Designing a minibinder against V-type ATP synthase subunit F

The target is subunit F of a V-type ATP synthase from an unclassified Spirochaetota bacterium, or possibly one domain of it. The site spans strands, helices and loops, mixing hydrophobic side chains with polar and charged groups.

Target sequence: MPDSHKIAVIGTTDTIMPFRAIGAQGYEASDAKTAESILDDLLQGQFGIIYIEEAFANEFSDRIMRLNNTHRNVSITSVPGSKGGTGVSMAKIRTLVKRAIGIDIFGEKEKAK

The starting minibinder, 73 residues long: SEELKSLIELYGDQGKILGEFVQKVIELITKLIKGDDENREELQKELMMTIGWMMNTADAMAHTADNIAEAAN

The two are predicted to dock like this:
């Protein structure tokens, strides 16, 4: 097992799969109540870094903020999922990347004549 | 302290994760610029998700850094 902090990711199957490449243990949830229950279980364990799919985390975001303040050695962070994050957040990312590299890399590649 | 040492280790681990995401972002942008049309939509989705993961990890690191500063003083 990794000797630093254990990493967990809570979410749908497609969301948790990429996190396994960075050593995260995946925990499947199909709704926010299940995700919150899994979070409660993981807080009793050895995890120092916990990622939660944003769609679920948004339903108890105030609690996550309070947990991060009371469990300062544990980082609970939302992440966008494969079914999409908040539309506002994704639009802002698209705009920022276009400004940074000069290309709308998220647009369709138009065939030049 | 023990709290300070634990927070520094957490910050370090968050930084390693951020580094992995940055490397992935660079890889995905490079593929998209080179015009790999076979997987363009999938690469775009991966890039969007990875940038989101990166930004949220960076926000978490800022919080950990604040906690380190408090514990050190």
């Amino acid at each position: 097992m990794p000797d630093s902090h254990k990493i967990a990711v809570i979410g749908t199957t497609d969301t948790i799969m990429p996190f396994r490449a960075i050593g995260a243990q995946g925990y499947e949830a199909s709704d926010a109540k299940t995700a919150e229950s899994i979070l409660d279980d993981l807080l009793q364990g050895q995890f120092g870094i916990i990622y939660i799919e944003e769609a679920f985390a948004n339903e108890f975001s105030d609690r996550i903020m309070r947990l991060n303040n009371t469990h300062r050695n544990v980082s609970i962070t939302s992440v966008p999922g494969s079914k999409g994050g908040t539309g506002v957040s994704m639009a802002k990312i698209r705009t920022l990347v276009k400004r940074a590299i000069g290309i709308d890399i998220f647009g369709e590649k138009e065939k030049a004549k | 302290s023990e709290e300070l040492k634990s927070l520094i280790e957490l910050y370090g681990d968050q930084g390693k994760i951020l580094g992995e995401f940055v490397q992935k972002v660079i890889e995905l942008i490079t593929k998209l610029i080179k015009g790999d049309d076979e997987n363009r939509e999938e690469l775009q989705k991966e890039l969007m998700m990875t940038i989101g993961w990166m930004m949220n990890t960076a926000d978490a690191m800022a919080h950990t850094a604040d906690n380190i500063a408090e514990a050190a003083n």

All structures and binding outcomes here are computed predictions rather than measurements. Each candidate makes changes to the template, the best binder so far.

1. If we introduce Ile51Leu/Met55Leu, should we expect the binder to improve? Yes, improvement is expected. Both positions still rest against target Ile93, and binder Leu51 also reaches target Phe106. Leucine branches farther from the backbone than isoleucine, which may suit this hydrophobic patch, though neither change is tested alone. This candidate becomes the template.

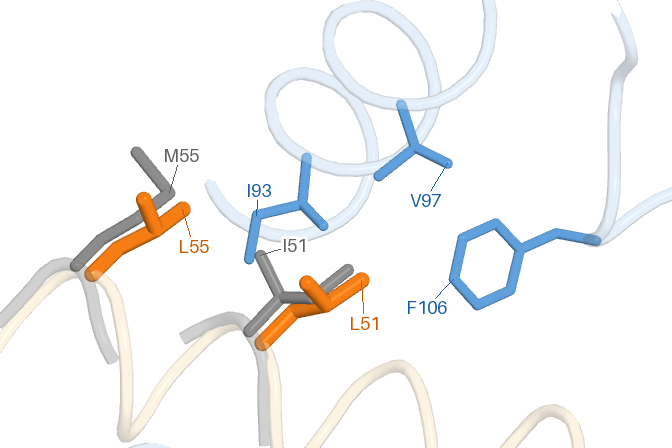
Ile51Leu/Met55Leu beside target Ile93, Val97 and Phe106, with old side chains gray, new ones orange and target residues blue. These views use one predicted model apiece and draw its polar contacts as dashes; the text goes by what most predictions agree on, which may be fewer bonds.

2. Does binding survive Ile17Lys/Leu51Gln intact? No, it is predicted to weaken sharply, and no reliable bound arrangement emerges. In the template, Ile17 sits among target Ile7, Ile22, Ile49 and Tyr51, while Leu51 meets target Ile93 and Phe106. Charged or polar groups would probably shed water there with little in return.

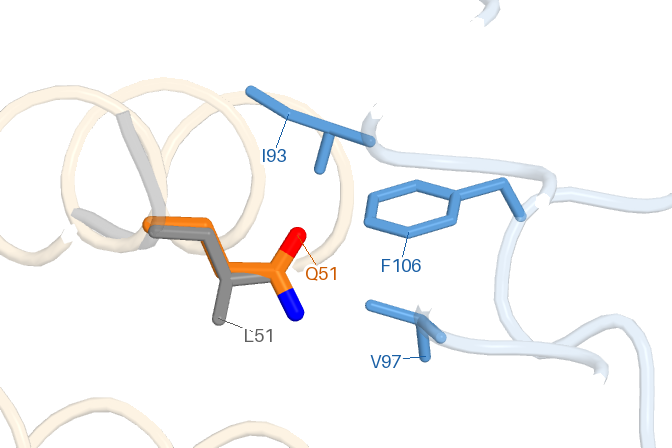
Leu51Gln, overlaid on the template's pose, with target Ile93, Val97 and Phe106.

3. True or false: with Ile17Asp/Glu70Asn, the binder no longer binds as well as the template? True, it is predicted to bind far less well, and its placement is uncertain. Aspartate brings a charge to the hydrophobic cluster around target Ile49, and neutral asparagine cannot keep the salt bridge from binder Glu70 to target Arg72. Either could be costly.

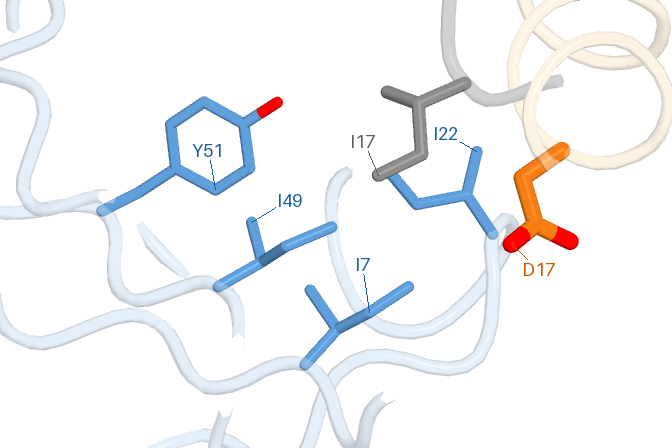
Ile17Asp, overlaid on the template's pose, with target Ile7, Ile22, Ile49 and Tyr51.

4. Which direction does binding move with Ser6Ile/Asn67Ala? Steeply downward, in the prediction. Binder Ile6 gains contact with target Asn73, and new contacts form elsewhere with target His5 and Ile105. However, binder Asn67 lies against target Arg72 and hydrogen-bonds to it through side chain and backbone, whereas alanine only grazes it. Losing that whole attachment may outweigh the gains.

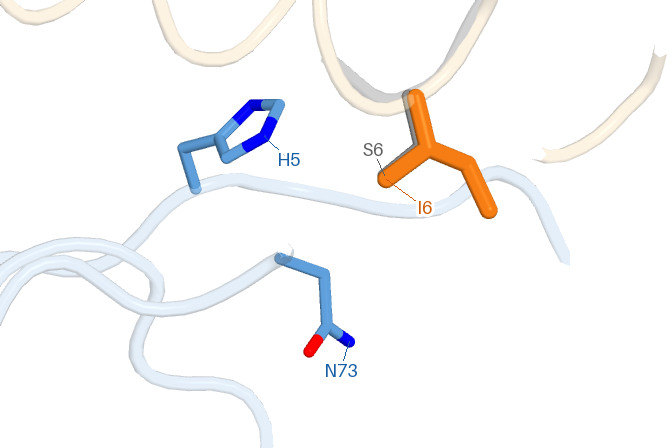
Ser6Ile near target His5 and Asn73.

5. Were the binder to carry Glu9Ile/Glu70Phe, how would it fare against the template? Likely worse, as modelled. Binder Ile9 makes fuller contact with target His5, but Phe70 gives up the salt bridge to target Arg72, and binder Asn67 loses a hydrogen bond to the same arginine. The added nonpolar contact seems a poor exchange.

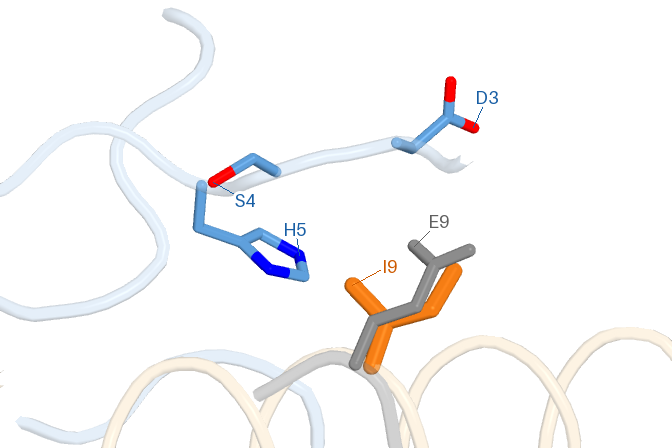
Glu9Ile beside target Asp3, Ser4 and His5.

6. Would Leu47Gln/Leu51Met make a stronger or a weaker candidate? Much weaker, the prediction suggests, with no dependable fit. The template's Leu47 touches target Ile105, its Leu51 touches target Ile93, and they share target Phe106. Polar glutamine probably suits this oily surface poorly, though flexible methionine may contribute too.

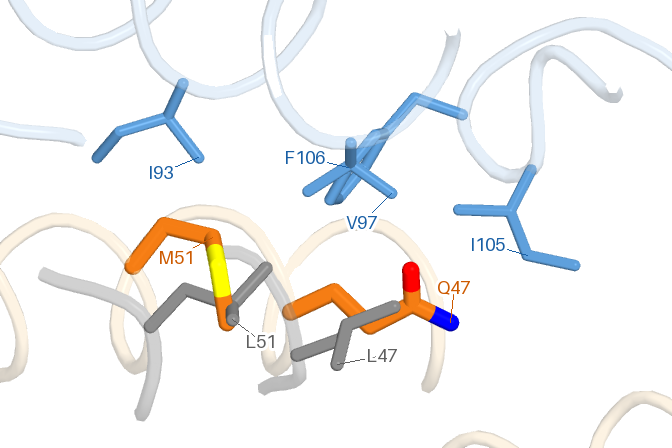
Leu47Gln/Leu51Met, overlaid on the template's pose, with target Ile93, Val97, Ile105 and Phe106.

7. If we introduce Glu20Ile/Leu47Asp, should we expect an improvement? No, expect a large decline, with the binder's position unresolved. Aspartate puts a charge where leucine covers target Ile105 and Phe106, a plausible cause. Binder Glu20 leans on target Ile22, and whether isoleucine could do that job cannot be judged from this pair.

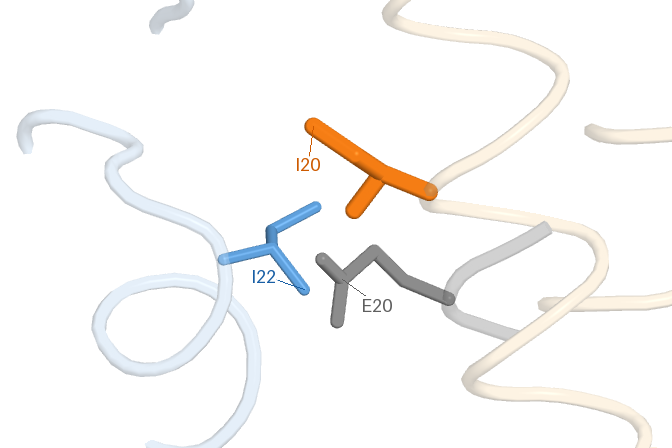
Glu20Ile, overlaid on the template's pose, with target Ile22.

8. Does binding survive Thr50Tyr/Glu70Asp intact? Yes, and it is predicted to improve. Binder Tyr50 brushes target Pro18, where threonine has no lasting contact, and the shorter Asp70 keeps the salt bridge to target Arg72. Binder Asn67 loses its side-chain hydrogen bond to that arginine, so the contacts do not clearly explain the gain. Both changes enter the template.

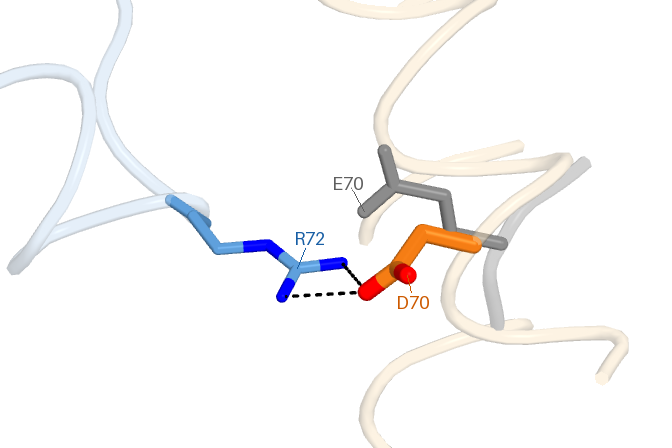
Glu70Asp beside target Arg72.

9. True or false: with Leu32Met/Asp70Tyr, the binder falls short of the template? True, its computed binding is far poorer. Binder Met32 loses leucine's contact with target Ile105, and uncharged Tyr70 loses the salt bridge to target Arg72. Binder Leu7, Gln44 and Asn67 also shed interactions with these two residues, suggesting that both areas loosen.

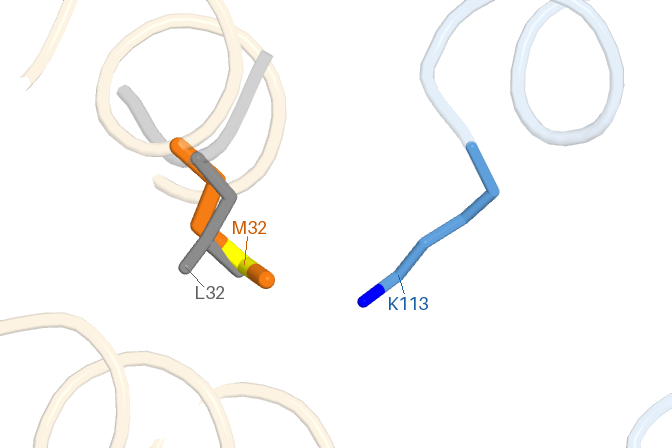
Leu32Met with target Lys113, the template overlaid on the candidate's pose.

10. Which direction does binding move with Phe21Ala/Gly35Asp? A long way downward, as predicted. Binder Phe21 covers target Phe19 and Ile22, while little alanine only skims the latter. Binder Asp35 lacks glycine's backbone hydrogen bond to target Lys109. Binder Trp53 also leaves target Pro18 and Pro80 for target Tyr51, as binder Tyr50 settles on Pro18, so the cost may include rearranged packing.

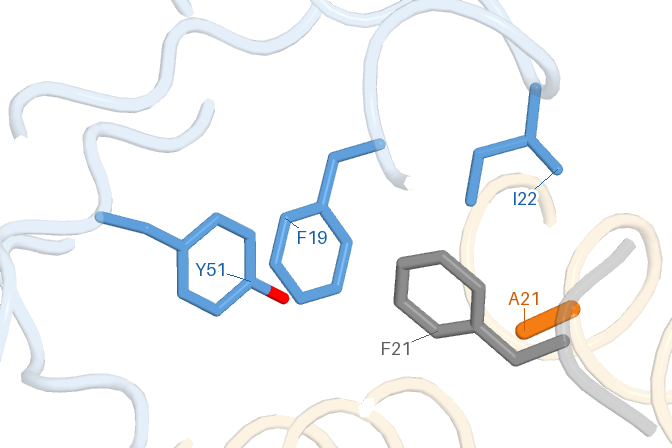
Phe21Ala beside target Phe19, Ile22 and Tyr51.

11. Were the binder to carry Leu10Arg/Trp53Asn, how would it fare? Likely far worse than the template, since no convincing complex is predicted. Binder Leu10 lies against target His5, Ile49 and Ser75. Binder Trp53 spans target Pro18, Phe19, Val79 and Pro80, hydrogen-bonding to the backbone of the last. Arginine adds charge to a partly nonpolar spot, and asparagine is probably too small to replace tryptophan's rings.

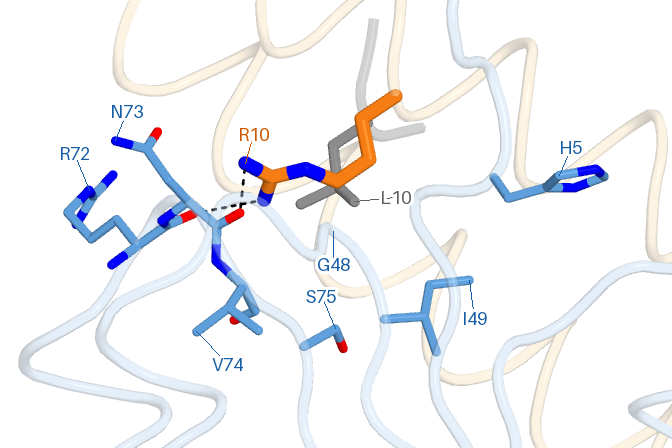
Leu10Arg, overlaid on the template's pose, with target residues including His5, Ile49 and Ser75.

12. Would Glu9Gln/Asp13Tyr make a stronger or a weaker candidate? Far weaker, by prediction. Binder position 9 loses only faint contacts with target Ser4 and His5. Binder Tyr13 still touches that histidine but lacks aspartate's hydrogen bond, and binder Ile17 parts from target Ile49. The bulky ring may unsettle this stretch of the first helix.

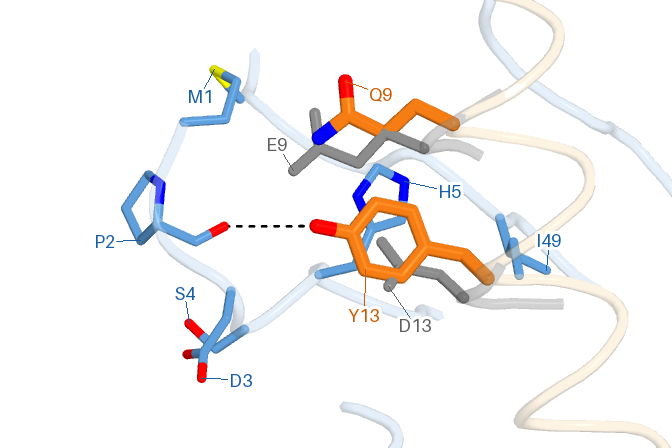
Glu9Gln/Asp13Tyr beside target Met1 through His5 and Ile49.

13. If we introduce Glu3Ala/Asp36Gly, should we expect the binder to improve? No, expect a steep decline and no well-defined placement. Alanine removes the salt bridge from binder Glu3 to target Arg72. Binder Asp36 has no consistent target partner, but glycine could make its loop floppier, so the lost bridge may not be the only cause.

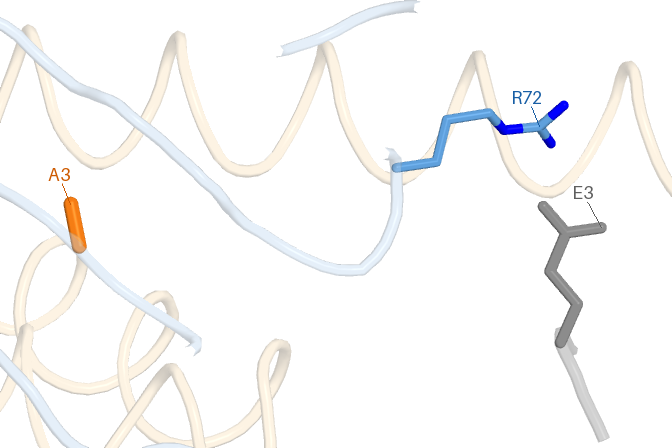
Glu3Ala, overlaid on the template's pose, with target Arg72.

14. Does binding survive Leu32Met/Leu47Met intact? No, it is expected to weaken. Both methionines keep the leucines' contact with target Ile105, and Met47 still meets target Phe106, but binder Gln44 loses its hydrogen bond to the Phe106 backbone. Since both positions stay hydrophobic, side-chain shape may matter here too.

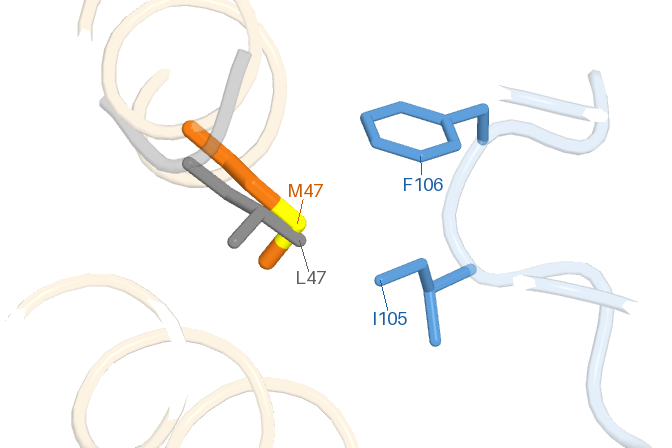
Leu47Met beside target Ile105 and Phe106.

15. True or false: with Asp36Glu/Gln44Met, the binder no longer matches the template? True, it is predicted to bind less well. Binder position 36 stays free of the target. Binder Met44 still rests on target Phe106 but lacks the amide that hydrogen-bonds to the backbone of target Ile105, Phe106 and Gly107, which is the likelier source of the decline.

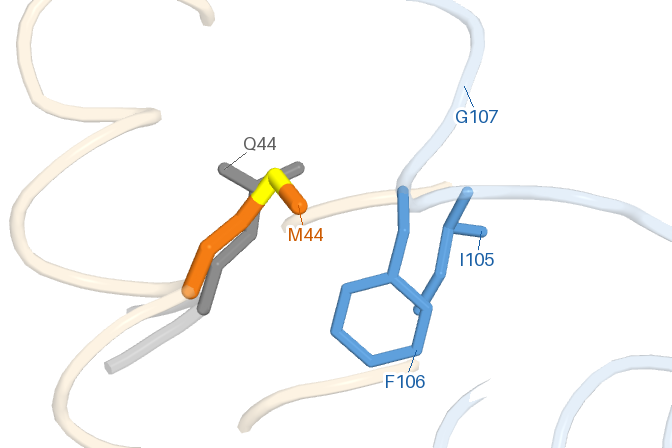
Gln44Met beside target Ile105, Phe106 and Gly107.

16. Which direction does binding move with Leu7Met/Ile17Ser? Sharply downward, as computed. Binder Met7 keeps leucine's contact with target Arg72, but small, polar Ser17 scarcely reaches target Ile7, Ile49 and Tyr51 and misses Ile22. Hydrogen bonds to target His5 and Arg72 also disappear, despite new packing elsewhere. An underfilled hydrophobic cluster is a reasonable explanation.

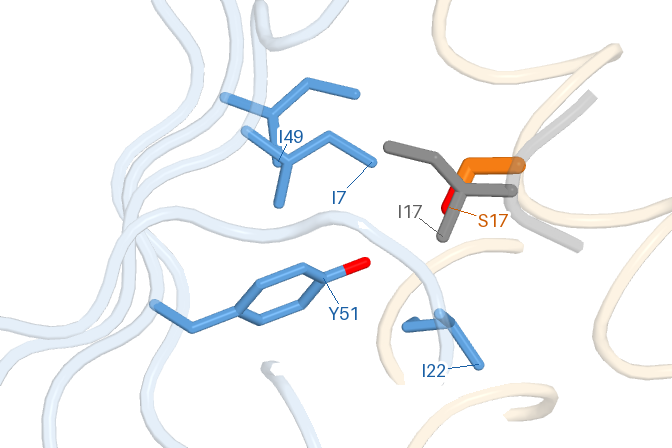
Ile17Ser among target Ile7, Ile22, Ile49 and Tyr51.

17. Were the binder to carry Arg40Lys/Gln44Ile, how would it fare? It is expected to do worse than the template. Together, binder Arg40 and Gln44 hydrogen-bond to the target backbone from Ile105 to Gly107. Neither replacement holds a contact, and binder Leu55 leaves target Ile93. Lysine keeps the charge but may lack the geometry, while isoleucine's side chain cannot hydrogen-bond.

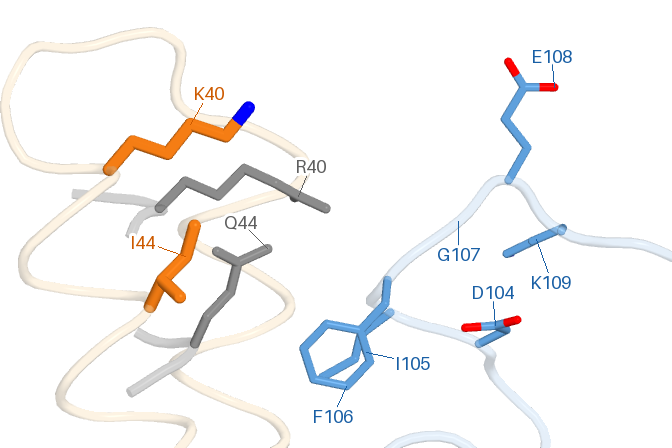
Arg40Lys/Gln44Ile along target Asp104 through Lys109.

18. Would Leu10Phe/Glu20Asp make a stronger or a weaker candidate? Much weaker, it seems from the prediction, which finds no trustworthy binding arrangement. Phenylalanine may crowd leucine's place against target His5, Ile49 and Ser75, while aspartate may be too short to reach target Ile22. Their effects cannot be separated.

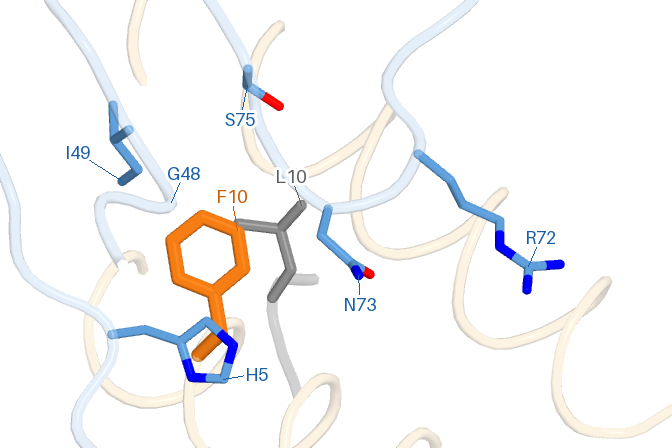
Leu10Phe, overlaid on the template's pose, with target residues including His5, Ile49 and Ser75.

19. If we introduce Lys34Glu/Asn56Ala, should we expect the binder to improve? Yes, improvement is expected. Binder Glu34 lightly touches target Lys109, where lysine has no regular partner, so the reversed charge may help. Binder Ala56 trades asparagine's hydrogen bond to the target Ser78 backbone for glancing contacts with target Thr77, Ser78 and Val79. These contacts explain little, although alanine may steady the helix. Both changes are kept.

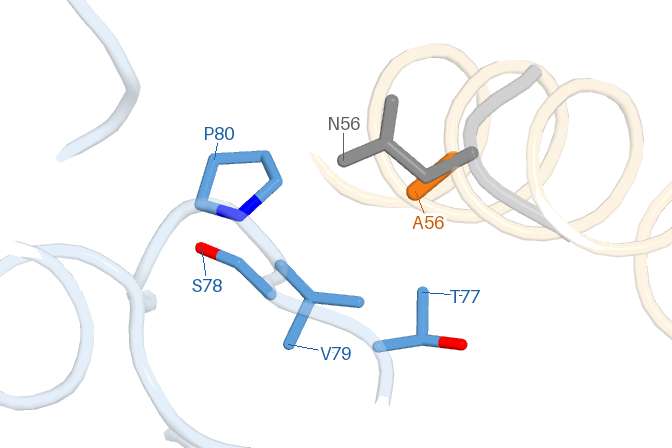
Asn56Ala beside target Thr77, Ser78, Val79 and Pro80.

Candidate 19 is the best design overall, predicted to bind far better than the start. It carries Lys34Glu/Thr50Tyr/Ile51Leu/Met55Leu/Asn56Ala/Glu70Asp.

Final sequence: SEELKSLIELYGDQGKILGEFVQKVIELITKLIEGDDENREELQKELMMYLGWMLATADAMAHTADNIADAAN

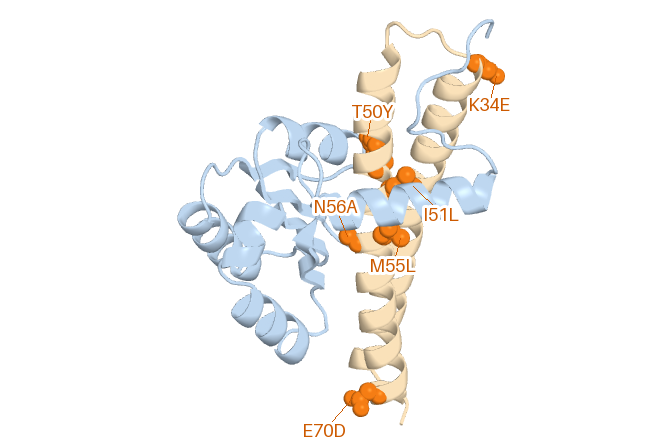
The final complex, with the target pale blue, the binder pale orange and side chains that differ from the start as orange spheres.

Because the changes come in pairs, each position's preference is an inference. The predictions favor well-fitted hydrophobic side chains on the binder: Leu10 and Ile17 against the target's strands, Phe21 and Trp53 around target Phe19, and leucines at 32, 47, 51 and 55 across target Ile93, Ile105 and Phe106.

Around these, they favor specific polar partners: binder Asp13 for target His5, binder Arg40 and Gln44 for the target's loop backbone, and binder Glu3, Asn67 and an acidic residue at 70 for target Arg72. Binder Glu34, Tyr50 and Ala56 accompany gains while making little contact. The predictions disfavor candidates that put charged, polar or undersized residues on the hydrophobic patches, remove the salt bridges to target Arg72 or break the hydrogen bonds to the loop. Even candidates that swap a fitted leucine for methionine or phenylalanine fare worse, so shape deserves as much attention as hydrophobicity.